# A nanobody against ribosome-binding factor A, one change at a time

The target is ribosome-binding factor A from Flavobacteriia.

Target sequence, numbered from its first residue: MDSNRQQKVGKLFQEELAEAFRKWASELFPGNLVSVTEVKVTPDLSIAKVFISIFPNDKKDEILQEINTQAPYFRGILSKGAAKNMRLTPELIFRLDPTLDEMDKIDRALSGKGNNPIL

Binder sequence, a nanobody, numbered straight along the chain: QVQLVESGGGLVQPGGSLRLSCAASRSSSRIEAMGWYRQAPGKERESVASHLENGDTNYADSVKGRFTISRDNAKNTVYLQMNSLKPEDTAVYYCTTVTESGVAASWGQGTQVTVSS

The predicted pose of the binder on its target:
């Protein structure tokens, strides 16, 4: 269970990175929405795991590779913003959020004219 | 959770046109993108077109120049104008949304598009 501090830091990072990714993607990958669905920070605040959703998903691997290449850029945004008062800005680990694929399967089962049973 | 209703599918001859629409129910979350995917029998679902809130659009290479996506923000409705239809466009077409949290809100039931003589 994350502490209140971990949860607050995670939410602040999520909000700041979401804005950063929106601007970044509009310049480099126009027509692609890059979102941050969650940020989980380790208890010692040394690592932030950043879960990314990419829409549409046909270029997701290319975009994730470029995000990883530019990790220092995103870390720099945090160090000047949400992490400016932290002793060290956490290292960023980017992961694609698998929930989009799982929600697709669940939503198809649930969303057929609003009356699908759970199987 | 956003409910999605697709309509406008049907049977059309090659070279013909169809206009799909997808209405999203009201949501407390801001809808940042809407789009269309399709799935042909025996194939995986693939992206067709998307429309971001900022007006940017994206199209699959196979439909560029033939399909146009548009959005009516007041009605939370997205449209897909499909021109110069080919048999390869035969599929069930699904609408989806992405909210500000980055999670697709739901998928509709889909609308069948069949292009054949």

Both the structures and the verdicts on binding below are computed from predicted complexes, not measured in a laboratory.

## The later part of CDR3

Problem: True or false: compared with the running best, here the starting binder, V103G/A104R changes binding to the target very little.

Solution: False; binding is predicted to improve, and the variant becomes the running best. The starting binder has no reliable predicted placement, so there are no old contacts to compare. In the new model, the binder's Gly103 lightly touches the target's Ser35 and Ser53, while Arg104 finds no lasting partner. Perhaps the small glycine lets CDR3 settle, but the two mutations arrive together and cannot be separated here.

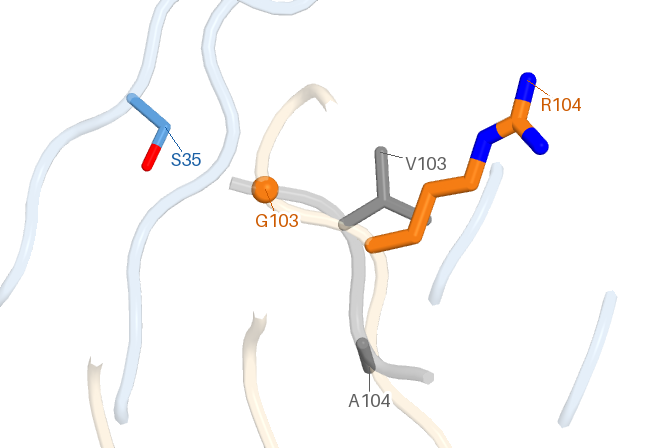
V103G/A104R in close-up, with the old side chains gray, the new ones orange and the target's Ser35 blue. Dashes in these pictures mark polar contacts in a single prediction; the text counts only contacts that most of the models share.

## CDR2, with a glycine of CDR1

Problem: What happens to binding of the target when the binder carries L52Y?

Solution: Binding probably deteriorates, and by a large margin; the running best stays. Leu52, in CDR2, rests against the target's Gly31, Asn32 and Leu33. With tyrosine there, the prediction no longer settles on a dependable placement. A plausible reason is that the larger, partly polar ring suits this spot less well than leucine's compact greasy side chain.

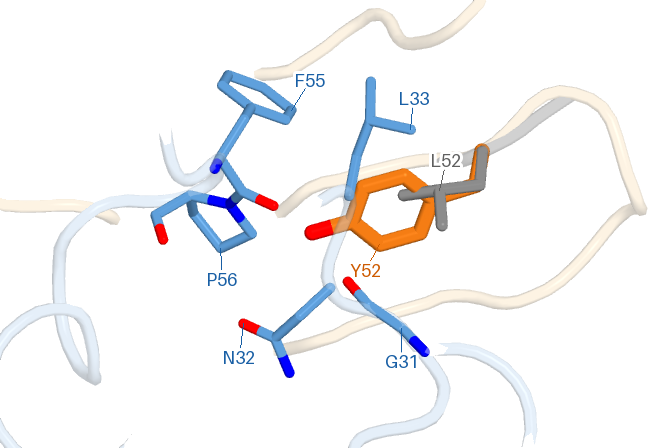
L52Y, laid onto the earlier design's pose, near the target's Gly31, Asn32, Leu33, Phe55 and Pro56.

Problem: If the binder carried G35V/L52P, would its binding to the target get stronger?

Solution: No, it is predicted to weaken instead, and severely, so the running best is kept. Gly35, in CDR1, only grazes the target's Phe55, while Leu52 makes the contacts with Gly31, Asn32 and Leu33. Neither set survives in a trustworthy model. Valine adds bulk and proline stiffens the chain, so either could be responsible; the pair does not tell us which.

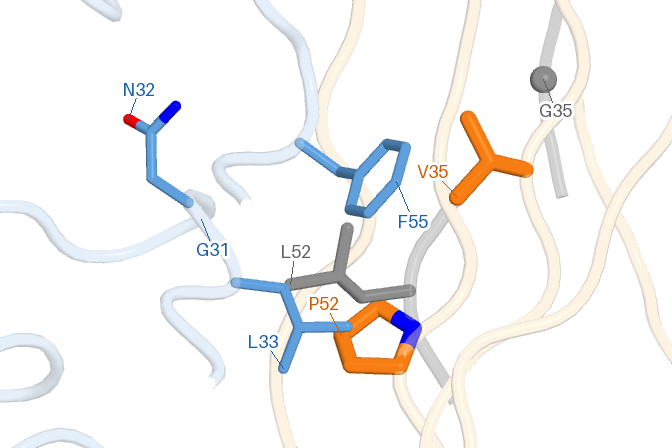
G35V/L52P near the target's Gly31, Asn32, Leu33 and Phe55.

Problem: I would like to ask, if you don't mind, whether S50M/L52I is bad news for the binding of the binder.

Solution: Yes, it's bad news, with a large predicted loss; the running best stands. Ser50 sits in CDR2 against the target's Phe55 and Pro56, two positions from Leu52. Once both are changed, the model offers no dependable interface. Methionine is much bulkier than serine, which may crowd the site, but isoleucine changes the shape next door at the same time, so the blame stays shared.

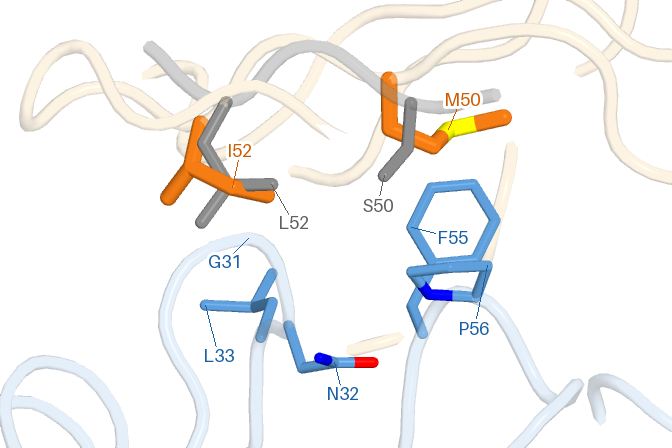
S50M/L52I near the target's Gly31, Asn32, Leu33, Phe55 and Pro56.

## The second half of CDR2

Problem: Rate D56E/N58H as positive, negative, or null for affinity.

Solution: Null, most likely, and the running best is unchanged. Asp56 hydrogen-bonds to the backbone of the target's Gly31. Glu56 keeps that bond, adds one to Ser26 and lies against Pro30. Asn58 touches only Gly31, whereas His58 also reaches Pro56, Asp58 and Lys59 and hydrogen-bonds to the target's Asp58. The contacts do not explain why so many additions bring no predicted gain.

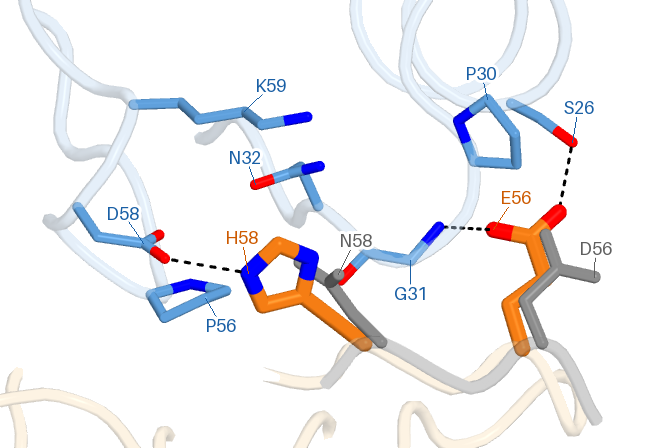
D56E/N58H near the target's Ser26, Pro30, Gly31, Asn32, Pro56, Asp58 and Lys59.

Problem: True or false: compared with the running best, D56T/R104V changes binding to the target very little.

Solution: False; binding is predicted to deteriorate sharply, and the running best remains. Asp56 has its hydrogen bond to the backbone of the target's Gly31, but Arg104 has no steady partner in this model. With both replaced, no reliable placement emerges. Losing the aspartate's bond may matter, yet the valine in CDR3 could matter too, and the contacts cannot divide the loss.

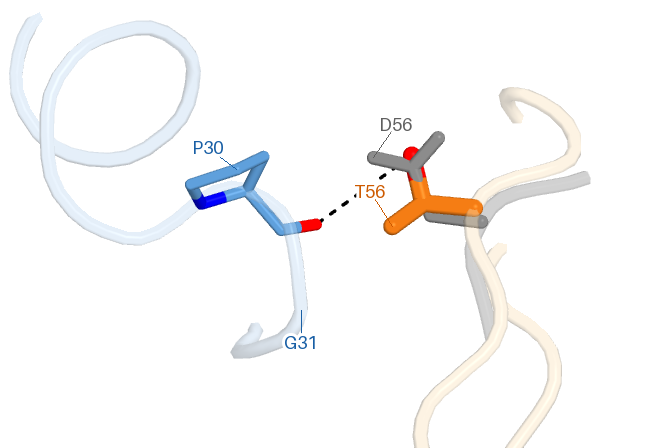
D56T, one of the two mutations in D56T/R104V, near the target's Pro30 and Gly31.

Problem: What happens to binding of the target when the binder carries D56N/N58K?

Solution: Binding probably improves, and the variant becomes the running best. Asn56 now hydrogen-bonds to the backbone of the target's Pro30 and lies against that residue. Lys58 keeps the contact with Gly31, hydrogen-bonds to Asn32 and forms a salt bridge with the target's Asp58, although the like-charged Lys59 is close by. The pose also shifts, and the binder's Arg104 gains contact with Thr37 and a salt bridge with Asp97. The new charge pairs probably help, but the share of each mutation is unknown.

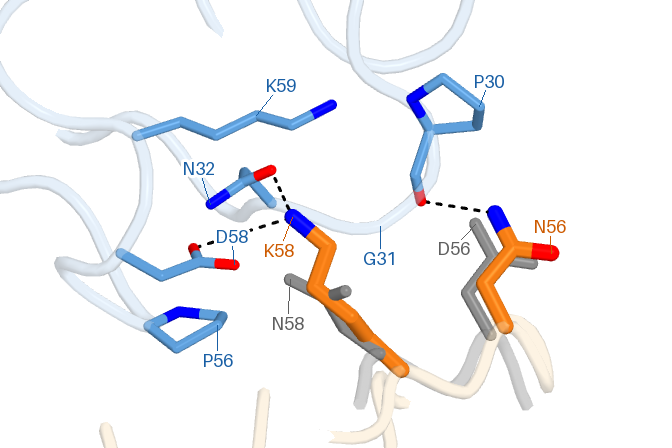
D56N/N58K near the target's Pro30, Gly31, Asn32, Pro56, Asp58 and Lys59.

## CDR3 and the start of CDR2

Problem: If the binder carried V98P, would its binding to the target get stronger?

Solution: No, it is predicted to weaken instead, so the running best is kept. Val98, in CDR3, nestles against the target's Leu33 and Phe55; Pro98 keeps only Phe55. The pose moves as well: the binder's Tyr37 leaves Asn57, and Arg104 loses both Thr37 and its salt bridge with Asp97. A rigid proline may well disturb how CDR3 is held.

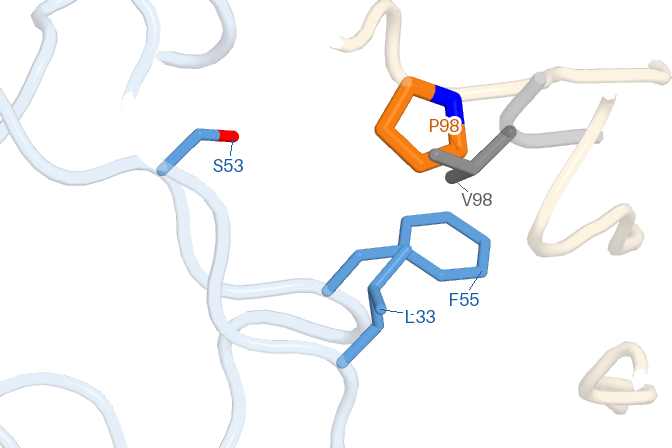
V98P near the target's Leu33, Ser53 and Phe55.

Problem: I would like to ask, if you don't mind, whether S50R is bad news for the binding of the binder.

Solution: Yes, it's bad news, and the predicted loss is large; the running best stays. In the current model, Ser50 sits against the target's Pro56. With arginine there, the interface can no longer be placed with confidence. This mutation stands alone, so the loss belongs to it, and a likely reason is that a long, charged side chain takes the place of a very small one.

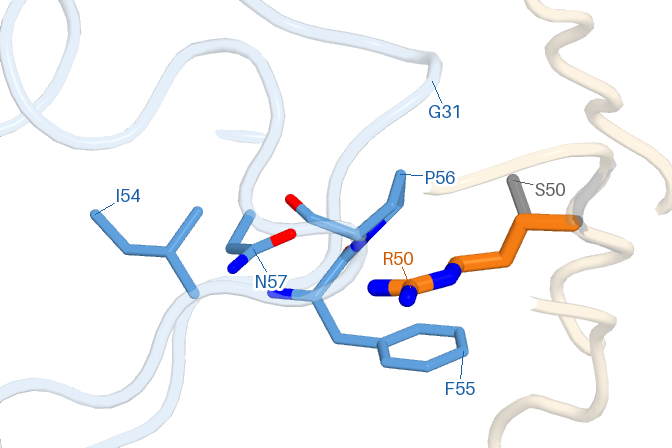
S50R, laid onto the earlier design's pose, near the target's Gly31, Ile54, Phe55, Pro56 and Asn57.

Problem: Rate R104S as positive, negative, or null for affinity.

Solution: Negative, most likely, and strongly so; the running best is retained. Arg104 lies against the target's Thr37 and Thr99, hydrogen-bonds to Thr99 and forms a salt bridge with Asp97. Ser104 holds none of this. The pose shifts too, and the backbone of the binder's Gly103 gives up its hydrogen bond to Ser53. Serine is short and uncharged, so it probably cannot replace arginine's pairing with Asp97.

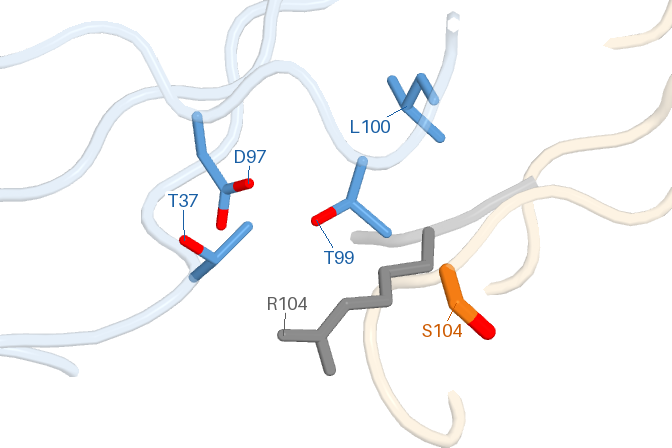
R104S near the target's Thr37, Asp97, Thr99 and Leu100.

Problem: True or false: compared with the running best, G103V/R104V changes binding to the target very little.

Solution: False; binding is predicted to deteriorate greatly, and the running best stands. The change puts at risk the hydrogen bond from Gly103's backbone to the target's Ser53, along with every contact Arg104 makes to Thr37, Asp97 and Thr99. No dependable placement remains. Valine carries no charge to offer Asp97, which fits the loss, but the added bulk at position 103 may contribute as well.

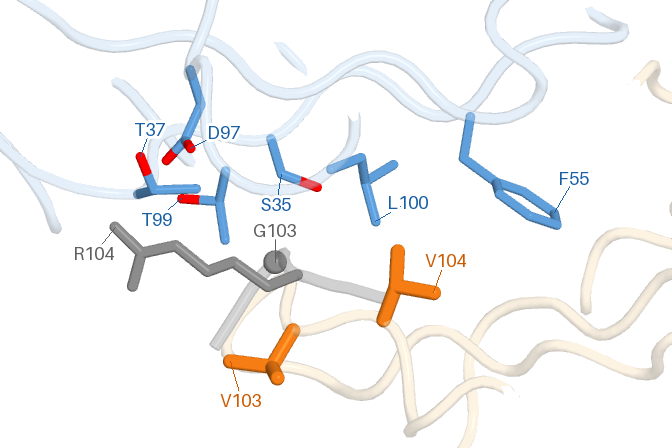
G103V/R104V, laid onto the earlier design's pose, near the target's Ser35, Thr37, Phe55, Asp97, Thr99 and Leu100.

## Positions 52, 103 and 104

Problem: What happens to binding of the target when the binder carries L52F?

Solution: Binding probably deteriorates, and the running best is unchanged. Leu52 rests on the target's Gly31 and Asn32, while Phe52 turns to Leu33, Phe55 and Pro56. Lys58 picks up contacts with Gly31's backbone and Pro56, but Ser50 loses Pro56 and Asn56 loses its bond to Pro30's backbone. The larger aromatic ring finds greasy partners, yet it seems to displace its neighbours.

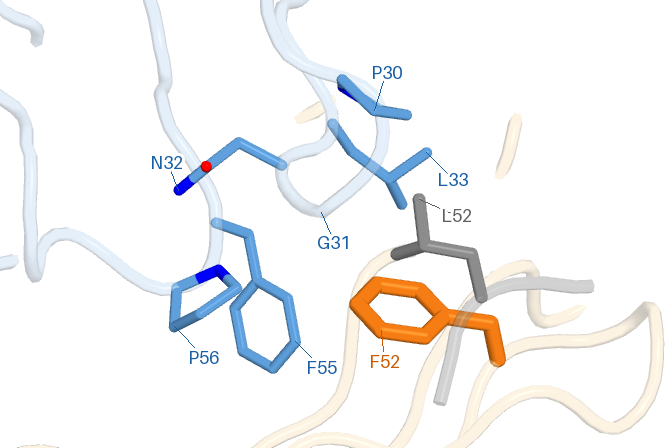
L52F near the target's Pro30, Gly31, Asn32, Leu33, Phe55 and Pro56.

Problem: If the binder carried G103V, would its binding to the target get stronger?

Solution: No, it is predicted to weaken instead, by a wide margin, and the running best remains. Gly103 contributes a backbone hydrogen bond to the target's Ser53. With valine, the model loses any reliable placement. Here Arg104 is untouched, so position 103 alone accounts for the loss; the likeliest reason is that valine's extra bulk is poorly tolerated.

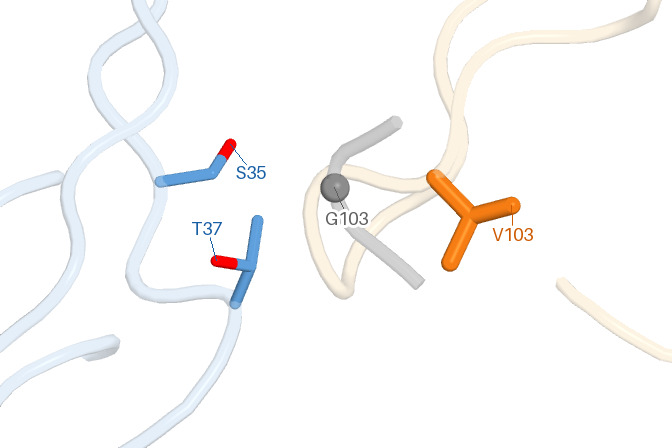
G103V, laid onto the earlier design's pose, near the target's Ser35 and Thr37.

Problem: I would like to ask, if you don't mind, whether R104Y is bad news for the binding of the binder.

Solution: Yes, it's bad news, with a large predicted drop; the running best is kept. Arg104 has its salt bridge with the target's Asp97 and its contacts with Thr37 and Thr99. Tyrosine is sizeable and can hydrogen-bond, but no confident interface forms around it. Since it lacks a positive charge, the missing partner for Asp97 is a reasonable explanation.

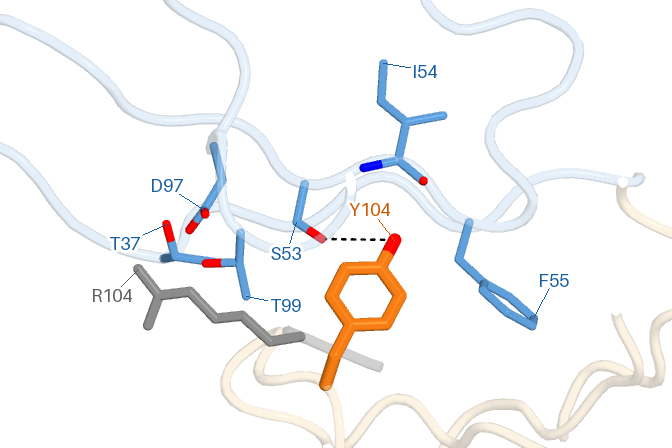
R104Y near the target's Thr37, Ser53, Ile54, Phe55, Asp97 and Thr99.

## CDR1, with its neighbours in CDR2 and CDR3

Problem: Rate G35T/K58T as positive, negative, or null for affinity.

Solution: Negative, most likely, and by a large amount; the running best stays. Gly35 only brushes the target's Phe55, whereas Lys58 touches Gly31, hydrogen-bonds to Asn32 and pairs with the oppositely charged Asp58. After the change, no placement can be trusted. Threonine cannot supply lysine's charge, which may explain part of the loss, but the bulk added at position 35 is not ruled out.

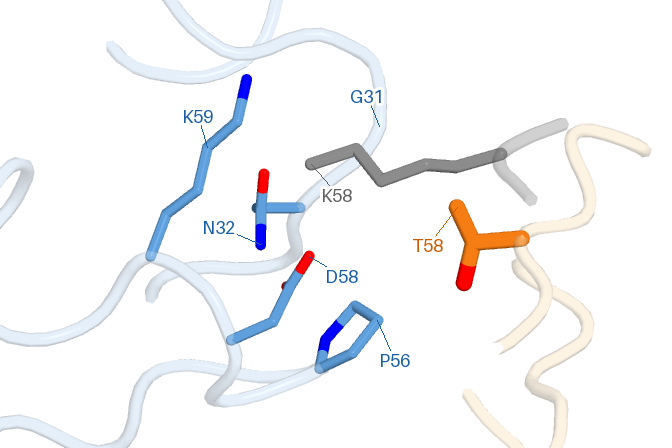
K58T, one of the two mutations in G35T/K58T, near the target's Gly31, Asn32, Pro56, Asp58 and Lys59.

Problem: True or false: compared with the running best, E32F/A105Q changes binding to the target very little.

Solution: False; binding is predicted to improve, and the variant becomes the running best. Glu32, in CDR1, has a salt bridge with the target's Arg22. Phe32 gives that up and lies against Arg22 and Leu33 instead. In CDR3, Ala105 only skims Leu100, while Gln105 rests on Phe55, which Leu52 now touches too. Greater contact with greasy target residues may outweigh the lost salt bridge, though the two mutations share the credit.

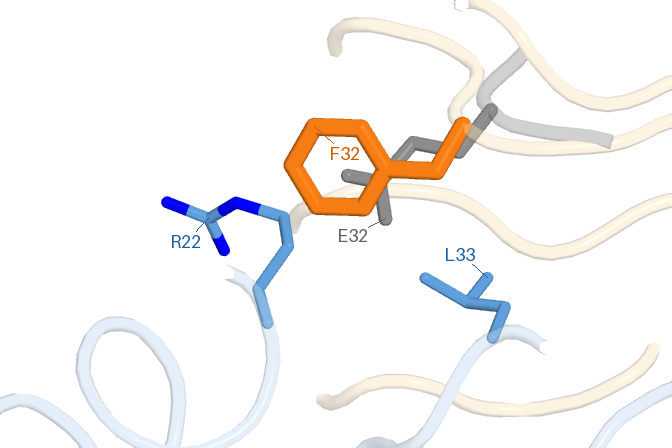
E32F, one of the two mutations in E32F/A105Q, near the target's Arg22 and Leu33.

Problem: What happens to binding of the target when the binder carries E100S?

Solution: Binding probably improves, and this variant takes over as the running best. Yet position 100, in CDR3, has no steady contact with the target either before or after. The only recorded gain is an unhelpful-looking one: the binder's Arg30 comes near the like-charged Arg22. The contacts therefore leave the improvement unexplained.

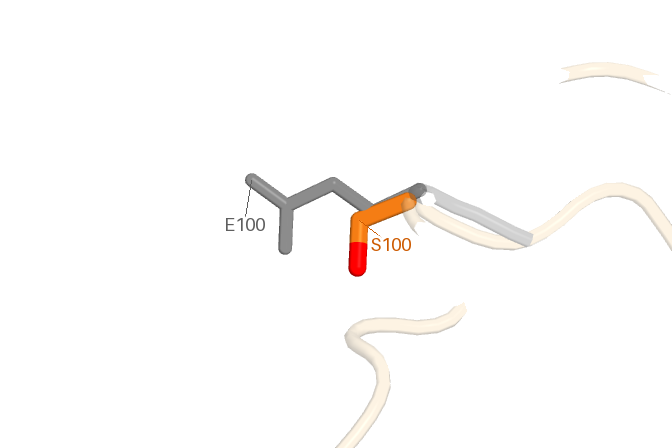
E100S, with no target residue close enough to be drawn.

Problem: If the binder carried N54D, would its binding to the target get stronger?

Solution: Yes, it is predicted to get stronger, and the variant becomes the running best. Asn54, in CDR2, just grazes the target's Pro30, and Asp54 has no steady contact. Elsewhere, the binder's Asn56 swaps its bond to Pro30's backbone for contact with Gly31, and Arg104 now lies against Asp97 as well as pairing with it. These small exchanges do not clearly account for the gain.

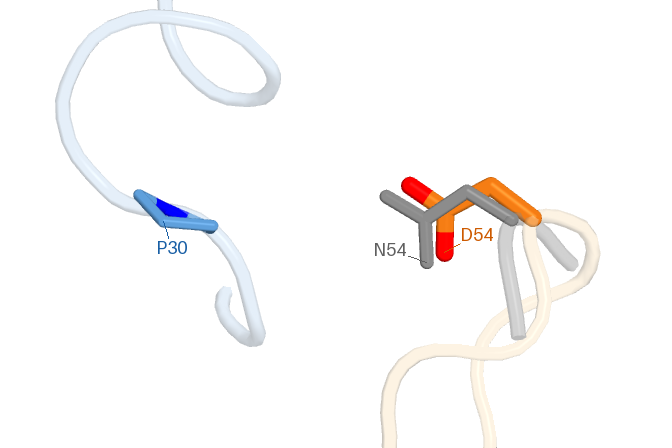
N54D near the target's Pro30.

## What this target wants from a binder

The last variant is the overall best, and its predicted binding is far stronger than the starting binder's.

Final binder sequence: QVQLVESGGGLVQPGGSLRLSCAASRSSSRIFAMGWYRQAPGKERESVASHLEDGNTKYADSVKGRFTISRDNAKNTVYLQMNSLKPEDTAVYYCTTVTSSGGRQSWGQGTQVTVSS

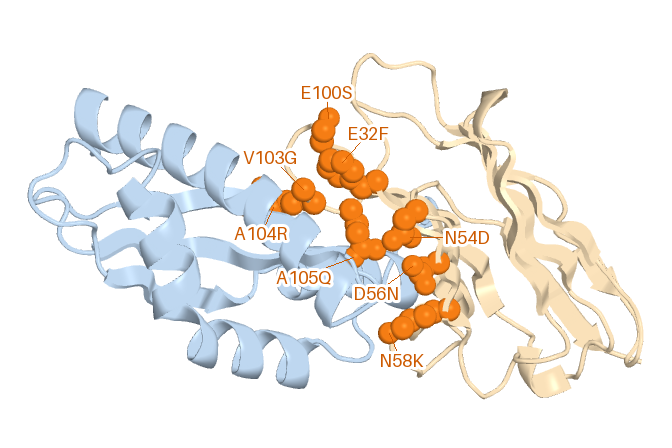
The whole final complex, with the target pale blue, the binder pale orange and the side chains that differ from the start shown as orange spheres.

The predictions favor a binder that covers the target's greasy Leu33 and Phe55 and answers its acidic Asp58 and Asp97 with positive charge.

Position 104 is the clearest case for charge: arginine pairs with Asp97, and serine or tyrosine alone costs a great deal. Lysine at 58 plays a similar part with Asp58, but it arrives with Asn56 and is tested again only alongside a change at 35, so its own weight is less certain.

Position 52 favors leucine. Tyrosine and phenylalanine each do worse alone; proline and isoleucine also fail, but in company. Val98 is better left in place than exchanged for proline. Phe32 and Gln105 look useful against Leu33 and Phe55 respectively, though only as a pair.

Small residues matter too. Glycine at 103 and serine at 50 should not give way to valine and arginine respectively, and glycine at 35 is probably best kept, although both of its replacements come with a second mutation.

Finally, Ser100 and Asp54 are favored without a clear contact to explain them, a reminder that a predicted gain need not come from a new touch on the target.